Student: How does a binder hold a surface where greasy methionine and aromatic side chains sit among charged lysines and glutamates? That is the problem on the catalytic subunit of molybdopterin synthase from Alphaproteobacteria.

The target reads: MGVRVQTDPFNAGAELKTFSSVQTNAGAVVTFTGIVRDLPDNPLAFMEIEHYPGMTEKALEKICDTAIERWKLADALVIHRYGKLTAGEDIMMVATASKHRKDAFEAAEFLMDYLKSRAPFWKKEHAKDGADWVAQRSEDEDALNRW

The starting minibinder, with 94 residues, reads: QKLPFDTVDELRELLKKRNLEVSEDIAKRILDFVKTALEFAEGPDSPFNVENPSAELSVDGDKVTVRVTFEEDGKEVTYEITYKIDDNKIIPLQ

Predicted structure:
Amino acid sequence: MGVRVQTDPFNAGAELKTFSSVQTNAGAVVTFTGIVRDLPDNPLAFMEIEHYPGMTEKALEKICDTAIERWKLADALVIHRYGKLTAGEDIMMVATASKHRKDAFEAAEFLMDYLKSRAPFWKKEHAKDGADWVAQRSEDEDALNRW
Amino acid sequence: QKLPFDTVDELRELLKKRNLEVSEDIAKRILDFVKTALEFAEGPDSPFNVENPSAELSVDGDKVTVRVTFEEDGKEVTYEITYKIDDNKIIPLQ
């Protein structure tokens, strides 16, 4: 089980290969990589991510242990960046390993739901013009939620 | 549980009384982070299984230290982060 919270970039493909290569009792590996996306109408200058040092790492370790116990995973990996990130950079990745694909998929989704909603990260997007970027994000969410 | 501040305005007034004036954005960032940490520690999906989370704030010159304290498995645990305030920026220190 691996948890890293770091400012430096990581190579998701290399991390996945390393993770997979050390599995001795797994028939399935699932991974997800989150990427900074650019909005065509309001280009992003950068994304700012902060964490609570010590607490964030411990929280991710505990939730990984929960996923391993609940889905009987052979292994789990979570890498999450903080600091200043620009469009196209990888933000985070999750990898899960298990005997059967159902457990690997479900555990990966569980970890992603936690990271997206509950993990102690603070995030802010900074548009290139600065003044209007929050309104445009709200517009995208409103379009999705209005149905 | 009890916070020494609940709103951006309350946090800004607390810091101002200690001779540290911060922008609304900086105060909101600190407040959001503290509330996120407390909600995470206490929330129904929390892996910490904690009781009575609290936060304290201290100021030393241009530095603000936030300490979050709660009980985990019968033991008191404290996490803290120190921010250096530089005009319109906040710089997390260990």

Tutor: It has to cover the greasy parts while leaving polar groups with partners or water. All structures and binding outcomes here are computed, not measured. Each variant is built on the reference, the best design so far, and compared with it.

Student: On the binder's second helix, R29 forms a salt bridge with target E50 and rests on W122, F33 touches target Y52, and A41 has no steady partner. What is the net effect of R29→L, F33→Y and A41→Q?

Tutor: A predicted loss in binding, with no reliable pose. Leucine cannot keep the salt bridge, which may matter, but the mutations cannot be separated.

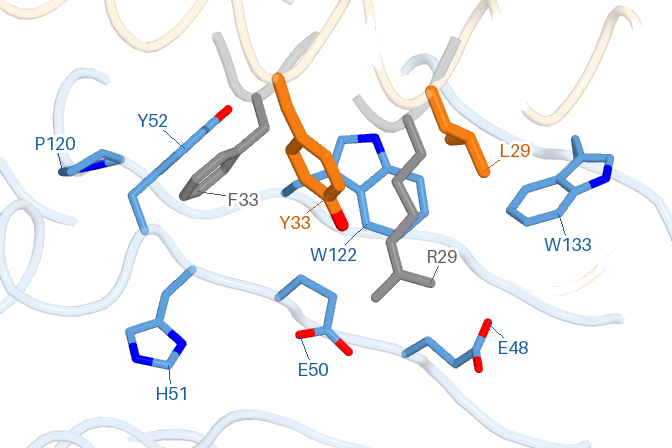
Binder F33→Y and R29→L near target E50, Y52 and W122, with old side chains gray, new ones orange and target residues blue. Here and below, any dashes link polar atoms that lie close in one sampled model; the description keeps to bonds found in a majority of the models.

Student: Y79, on the third strand, lies against target G54 and M55 and hydrogen-bonds to K58. Would Y79→D with R29→A loosen the grip?

Tutor: Yes, the modelled grip loosens, and the placement is uncertain. Losing both a charge pair and a ring over methionine probably costs too much.

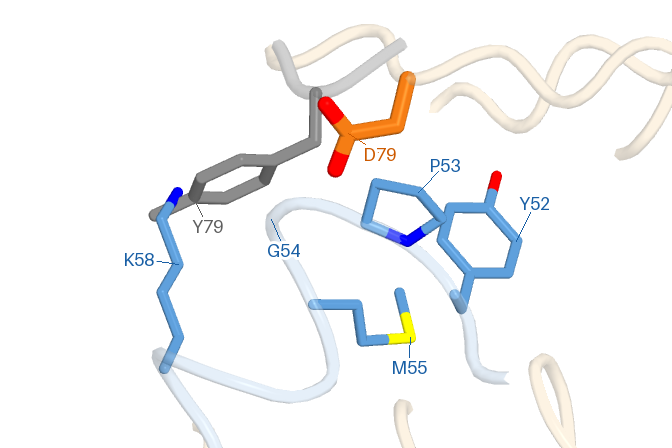
Binder Y79→D beside target G54, M55 and K58.

Student: E72, on the second strand, pairs with target K58 and K62, while I81, on the third, touches target Y52. How do E72→Q and I81→R affect the favourability of binding?

Tutor: It is predicted to go down, without a trustworthy pose. Neutralizing the lysines' partner could hurt, as could putting a long, charged side chain in a snug spot.

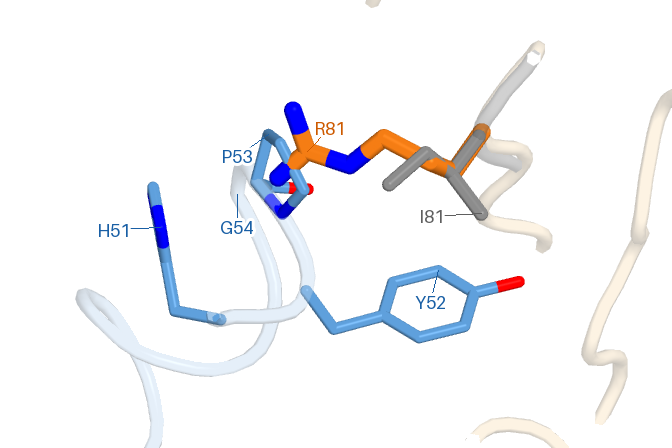
Binder I81→R near target Y52 and P53, overlaid on the earlier pose.

Student: Helix residue F40 covers target M55, A59 and P120. Would F40→M with I81→V, at that Y52 contact, help engagement?

Tutor: Yes, it should help, and this becomes the reference. M40 keeps those partners, V81 touches target Y52 and P53, and binder F33 moves from target Y52 to E50 and W122. The smaller side chains may seat more easily, though neither is tested alone.

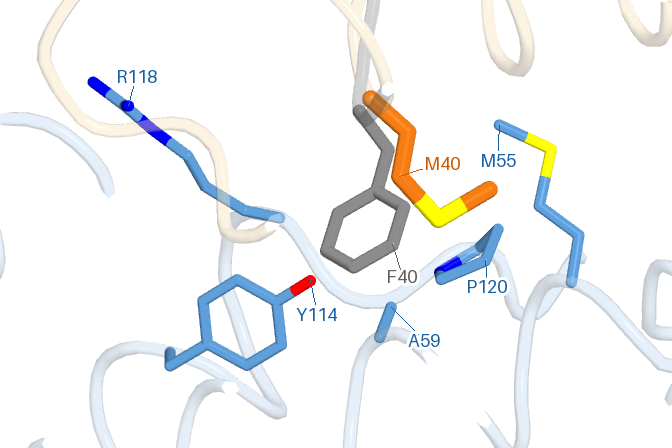
Binder F40→M among target M55, A59 and P120.

Student: Loop residue G43 has no steady target contact. What is the net effect of G43→S?

Tutor: A computed loss, even though serine hydrogen-bonds to target R118. Binder Y79 loses its packing on target K58 and other contacts rearrange, so perhaps the loop needs glycine's conformational freedom.

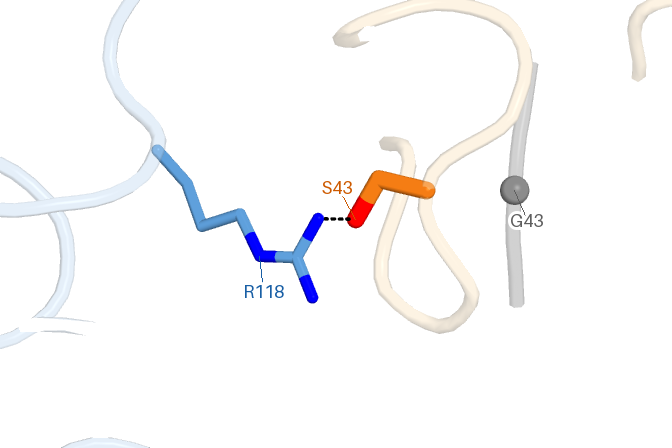
Binder G43→S beside target R118.

Student: Y79 now touches target G54, M55 and K58 and has a backbone hydrogen bond with Y52. Would Y79→F loosen the grip?

Tutor: Yes, the predicted grip weakens, and no dependable pose emerges. Only a hydroxyl is removed, so it seems to matter in this reference, though the contacts do not show why.

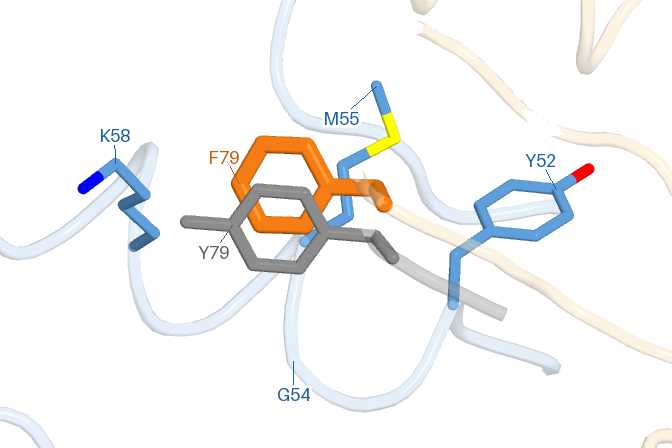
Binder Y79→F near target Y52, G54, M55 and K58.

Student: Helix residue D32 grazes target W122, and F70, on the second strand, rests on target M55. What do D32→E and F70→D do to favourability?

Tutor: It falls in the prediction, and the pose shifts. E32 only brushes target Y52, D70 has no steady partner, and binder R29 loses target E50. Swapping a ring for a charge beside methionine is the likelier culprit.

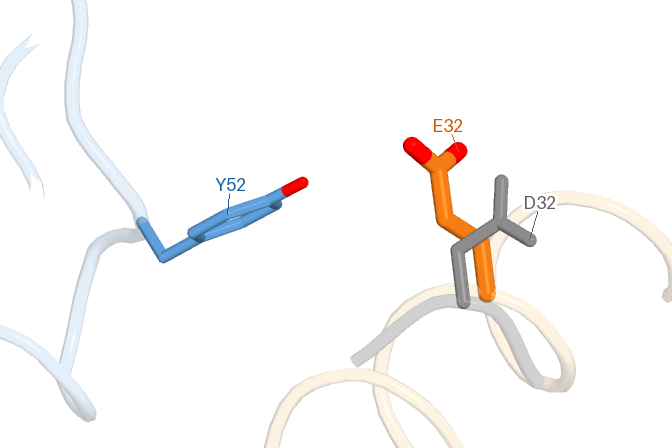
Binder D32→E near target Y52.

Student: Helix residue T36 touches target P120 and W122, loop residue D45 pairs with target R118, and Y79 still covers target M55. Would T36→N, D45→Y and Y79→F help?

Tutor: No, they should hinder engagement badly, and no convincing pose remains. Y79→F is already unfavourable alone in this reference, so we learn little about the other two.

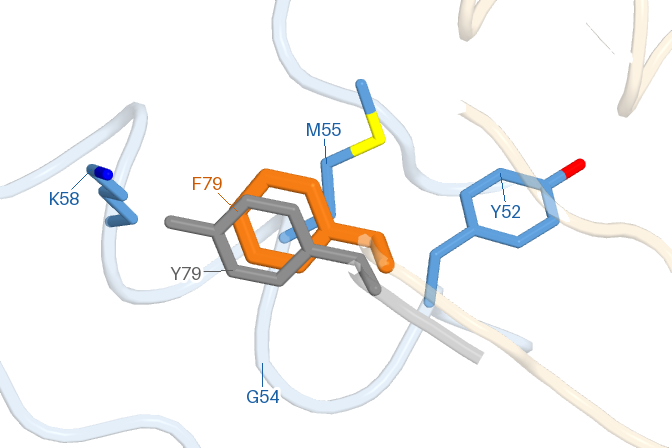
Binder Y79→F alongside target G54, M55 and K58.

Student: Take D45→L at that R118 salt bridge, V81→Q against target Y52 and P53, and Y83→F, a strand position without steady contact. What is the net effect?

Tutor: A large predicted loss, with the pose unresolved. Removing a charge pair while making a hydrophobic contact polar could explain it.

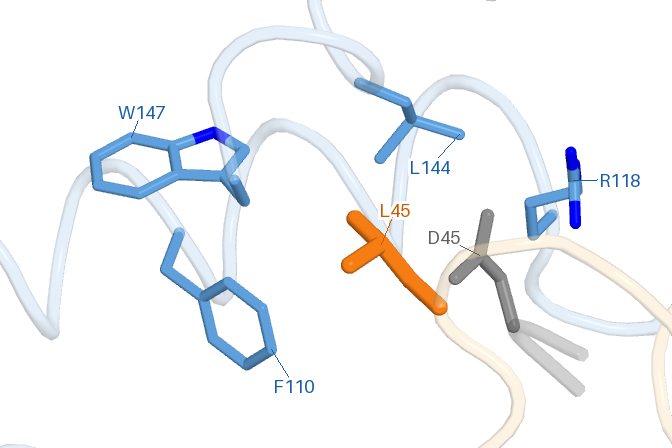
Binder D45→L near target F110 and R118.

Student: M40 covers target M55, A59 and P120, D45 pairs with target R118, and V66, on the second strand, has a backbone hydrogen bond with target Y52. Would M40→F, D45→Y and V66→T loosen the grip?

Tutor: No, the modelled grip tightens, and all three enter the reference. F40 adds target Y114, Y45 packs against target F110, and T66 hydrogen-bonds to target Y52. The aromatic contacts and new hydroxyl may together outweigh the lost salt bridge.

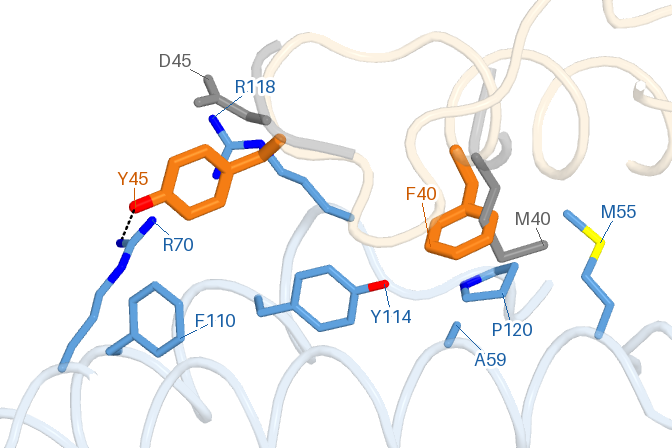
Binder M40→F and D45→Y near target M55, F110, Y114 and R118.

Student: Helix residue D25 skims target R137, F40 reaches target M55, A59, Y114 and P120, and E72 pairs with target K58. How does favourability respond to D25→G, F40→M and E72→K?

Tutor: It is expected to drop. M40 loses target Y114, and neither G25 nor K72 holds a partner. Methionine features in an earlier gain, so I suspect the charge reversal beside the target's lysines.

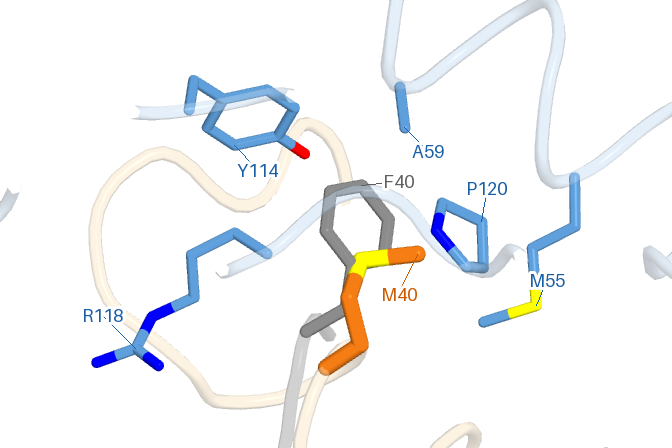
Binder F40→M near target M55, Y114 and P120.

Student: L11, on the first helix, has no steady target contact, T36 barely reaches target P120, F121 and W122, and Y79 lies on target Y52, G54 and M55. Would L11→F, T36→N and Y79→F help?

Tutor: Yes, they should help greatly, and all are carried forward. The pose shifts: N36 rests on target W122, F79 covers target G54, M55 and K58, and binder A41 and P47 gain target M55 and I63, respectively. F11 makes no steady contact. N36, Y45 and F79 also appear together in a heavy predicted loss, so their value seems to depend on F11, F40 or T66.

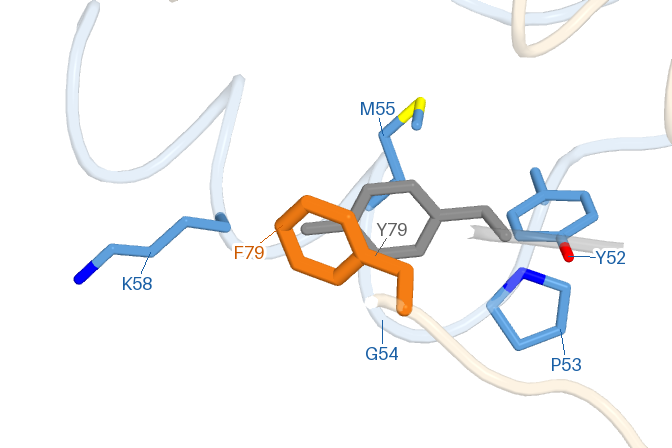
Binder Y79→F against target G54, M55 and K58.

Student: N36 touches target W122, Y45 rests on target R118 with a backbone hydrogen bond to Y114, and E72 pairs with target K62. What is the net effect of N36→A, Y45→D and E72→K?

Tutor: A large computed loss, leaving no credible pose. Two packing side chains shrink, and the lysine is probably repelled by target K62.

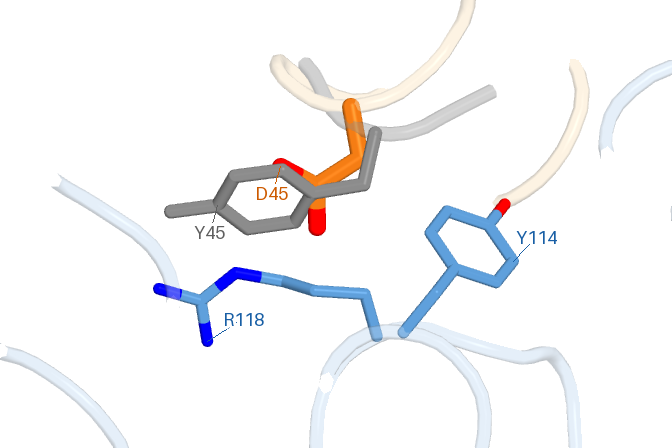
Binder Y45→D near target Y114 and R118, overlaid on the earlier pose.

Student: F40 touches target A59 and P120, loop residue P47 touches target A59, K62 and I63, and V81 touches target Y52 and P53. Would F40→Y, P47→K and V81→I loosen the grip?

Tutor: Yes, sharply, in the model, and the binder sits differently. Y40 moves to target K58, A59 and K62, K47 forms a salt bridge with target E69, and I81 keeps only target Y52. The more polar replacements may be unable to nestle into the original patch.

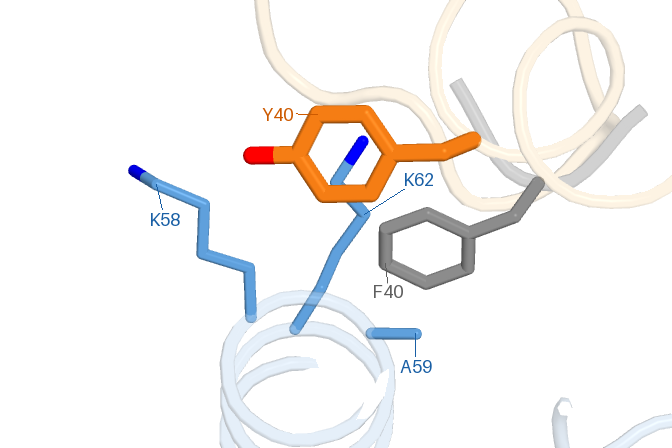
Binder F40→Y beside target K58, A59 and K62.

Student: R29 pairs with target E48 and E50, and loop residue F48 spans target M55, K58, A59 and K62. How do R29→Y and F48→M affect favourability?

Tutor: The prediction has it falling steeply. Y29 hydrogen-bonds to target E50 and touches K124, while M48 keeps only the two lysines. Both charge pairing and hydrophobic coverage diminish, and either could be responsible.

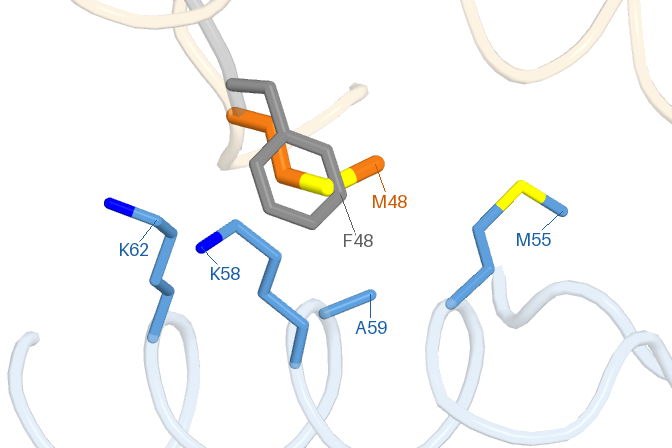
Binder F48→M near target M55, K58, A59 and K62.

Student: F33 now leans on target E50. Would F33→N help?

Tutor: Yes, it should help, and it joins the reference. N33 hydrogen-bonds to the backbone of target H51, while binder V34 and R67 gain contacts with target Y52. This mutation stands alone, so it earns the credit. A small amide probably suits this polar edge better than a ring.

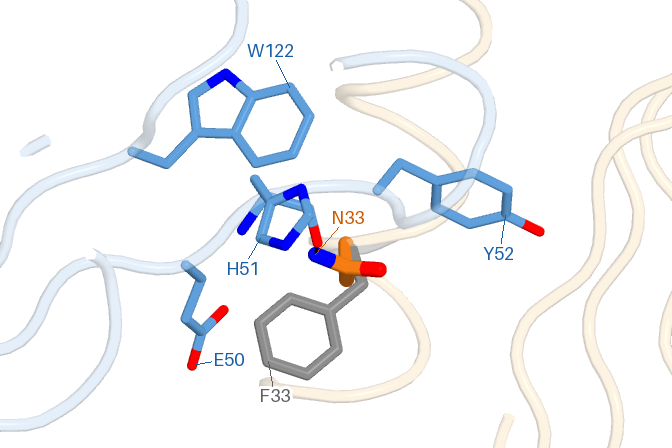
Binder F33→N near target E50, H51 and Y52.

Student: N36 touches target W122, Y45 holds target Y114 and R118, and T66 hydrogen-bonds to target Y52 through backbone and side chain. What is the net effect of N36→V, Y45→D and T66→V?

Tutor: A large predicted loss. V36 still touches target W122, but D45 barely reaches its partners, V66 keeps only the backbone bond, and binder N33 loses target H51. Several anchors seem to weaken together.

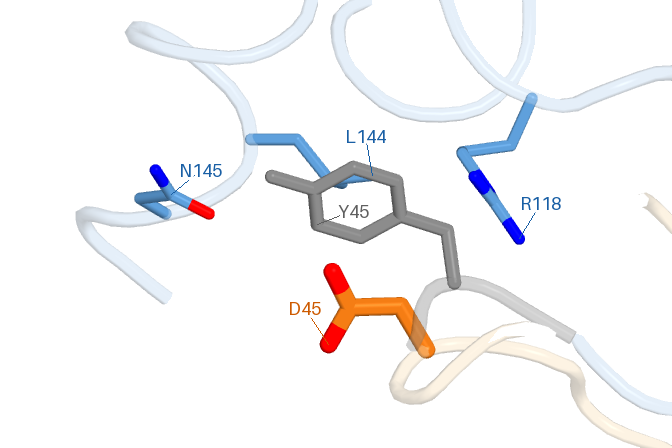
Binder Y45→D near target R118.

Student: Which design comes out best overall?

Tutor: The reference carrying L11→F, F33→N, T36→N, D45→Y, V66→T, Y79→F and I81→V. Its modelled interface is confident, and its predicted binding far exceeds that of the start.

Its sequence is: QKLPFDTVDEFRELLKKRNLEVSEDIAKRILDNVKNALEFAEGPYSPFNVENPSAELSVDGDKVTTRVTFEEDGKEVTFEVTYKIDDNKIIPLQ

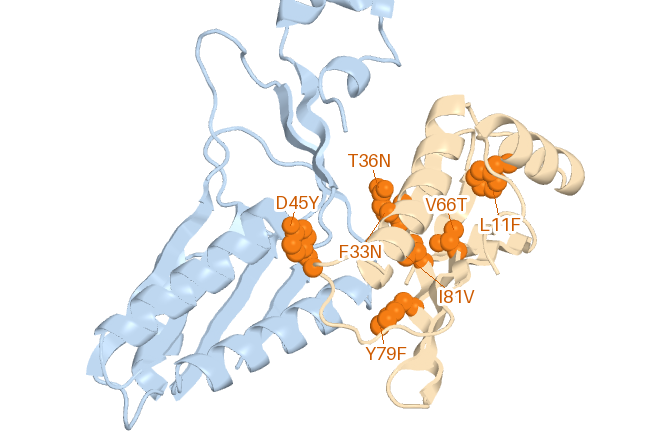
The final complex, with the target pale blue, the binder pale orange and side chains that differ from the start as orange spheres.

Student: So what does this target want from a binder?

Tutor: The predictions favor hydrophobic coverage of the target surface around M55, A59 and P120, supplied by binder F40, P47, F48 and F79, with compact V81 against target Y52 and P53. Around that, they favor well-placed polar groups: N33 for the target H51 backbone, T66 for target Y52, and R29 and E72 opposite target E50 and K62. Binder N36 on target W122 and Y45 by target Y114 and R118 complete the rim.

They disfavor charged or polar replacements in the hydrophobic patch, lysine at binder position 72, loss of R29 and serine in place of G43. Most of that evidence comes from combined mutations, and as Y79→F suggests, a side chain's predicted value depends on the rest of the binder.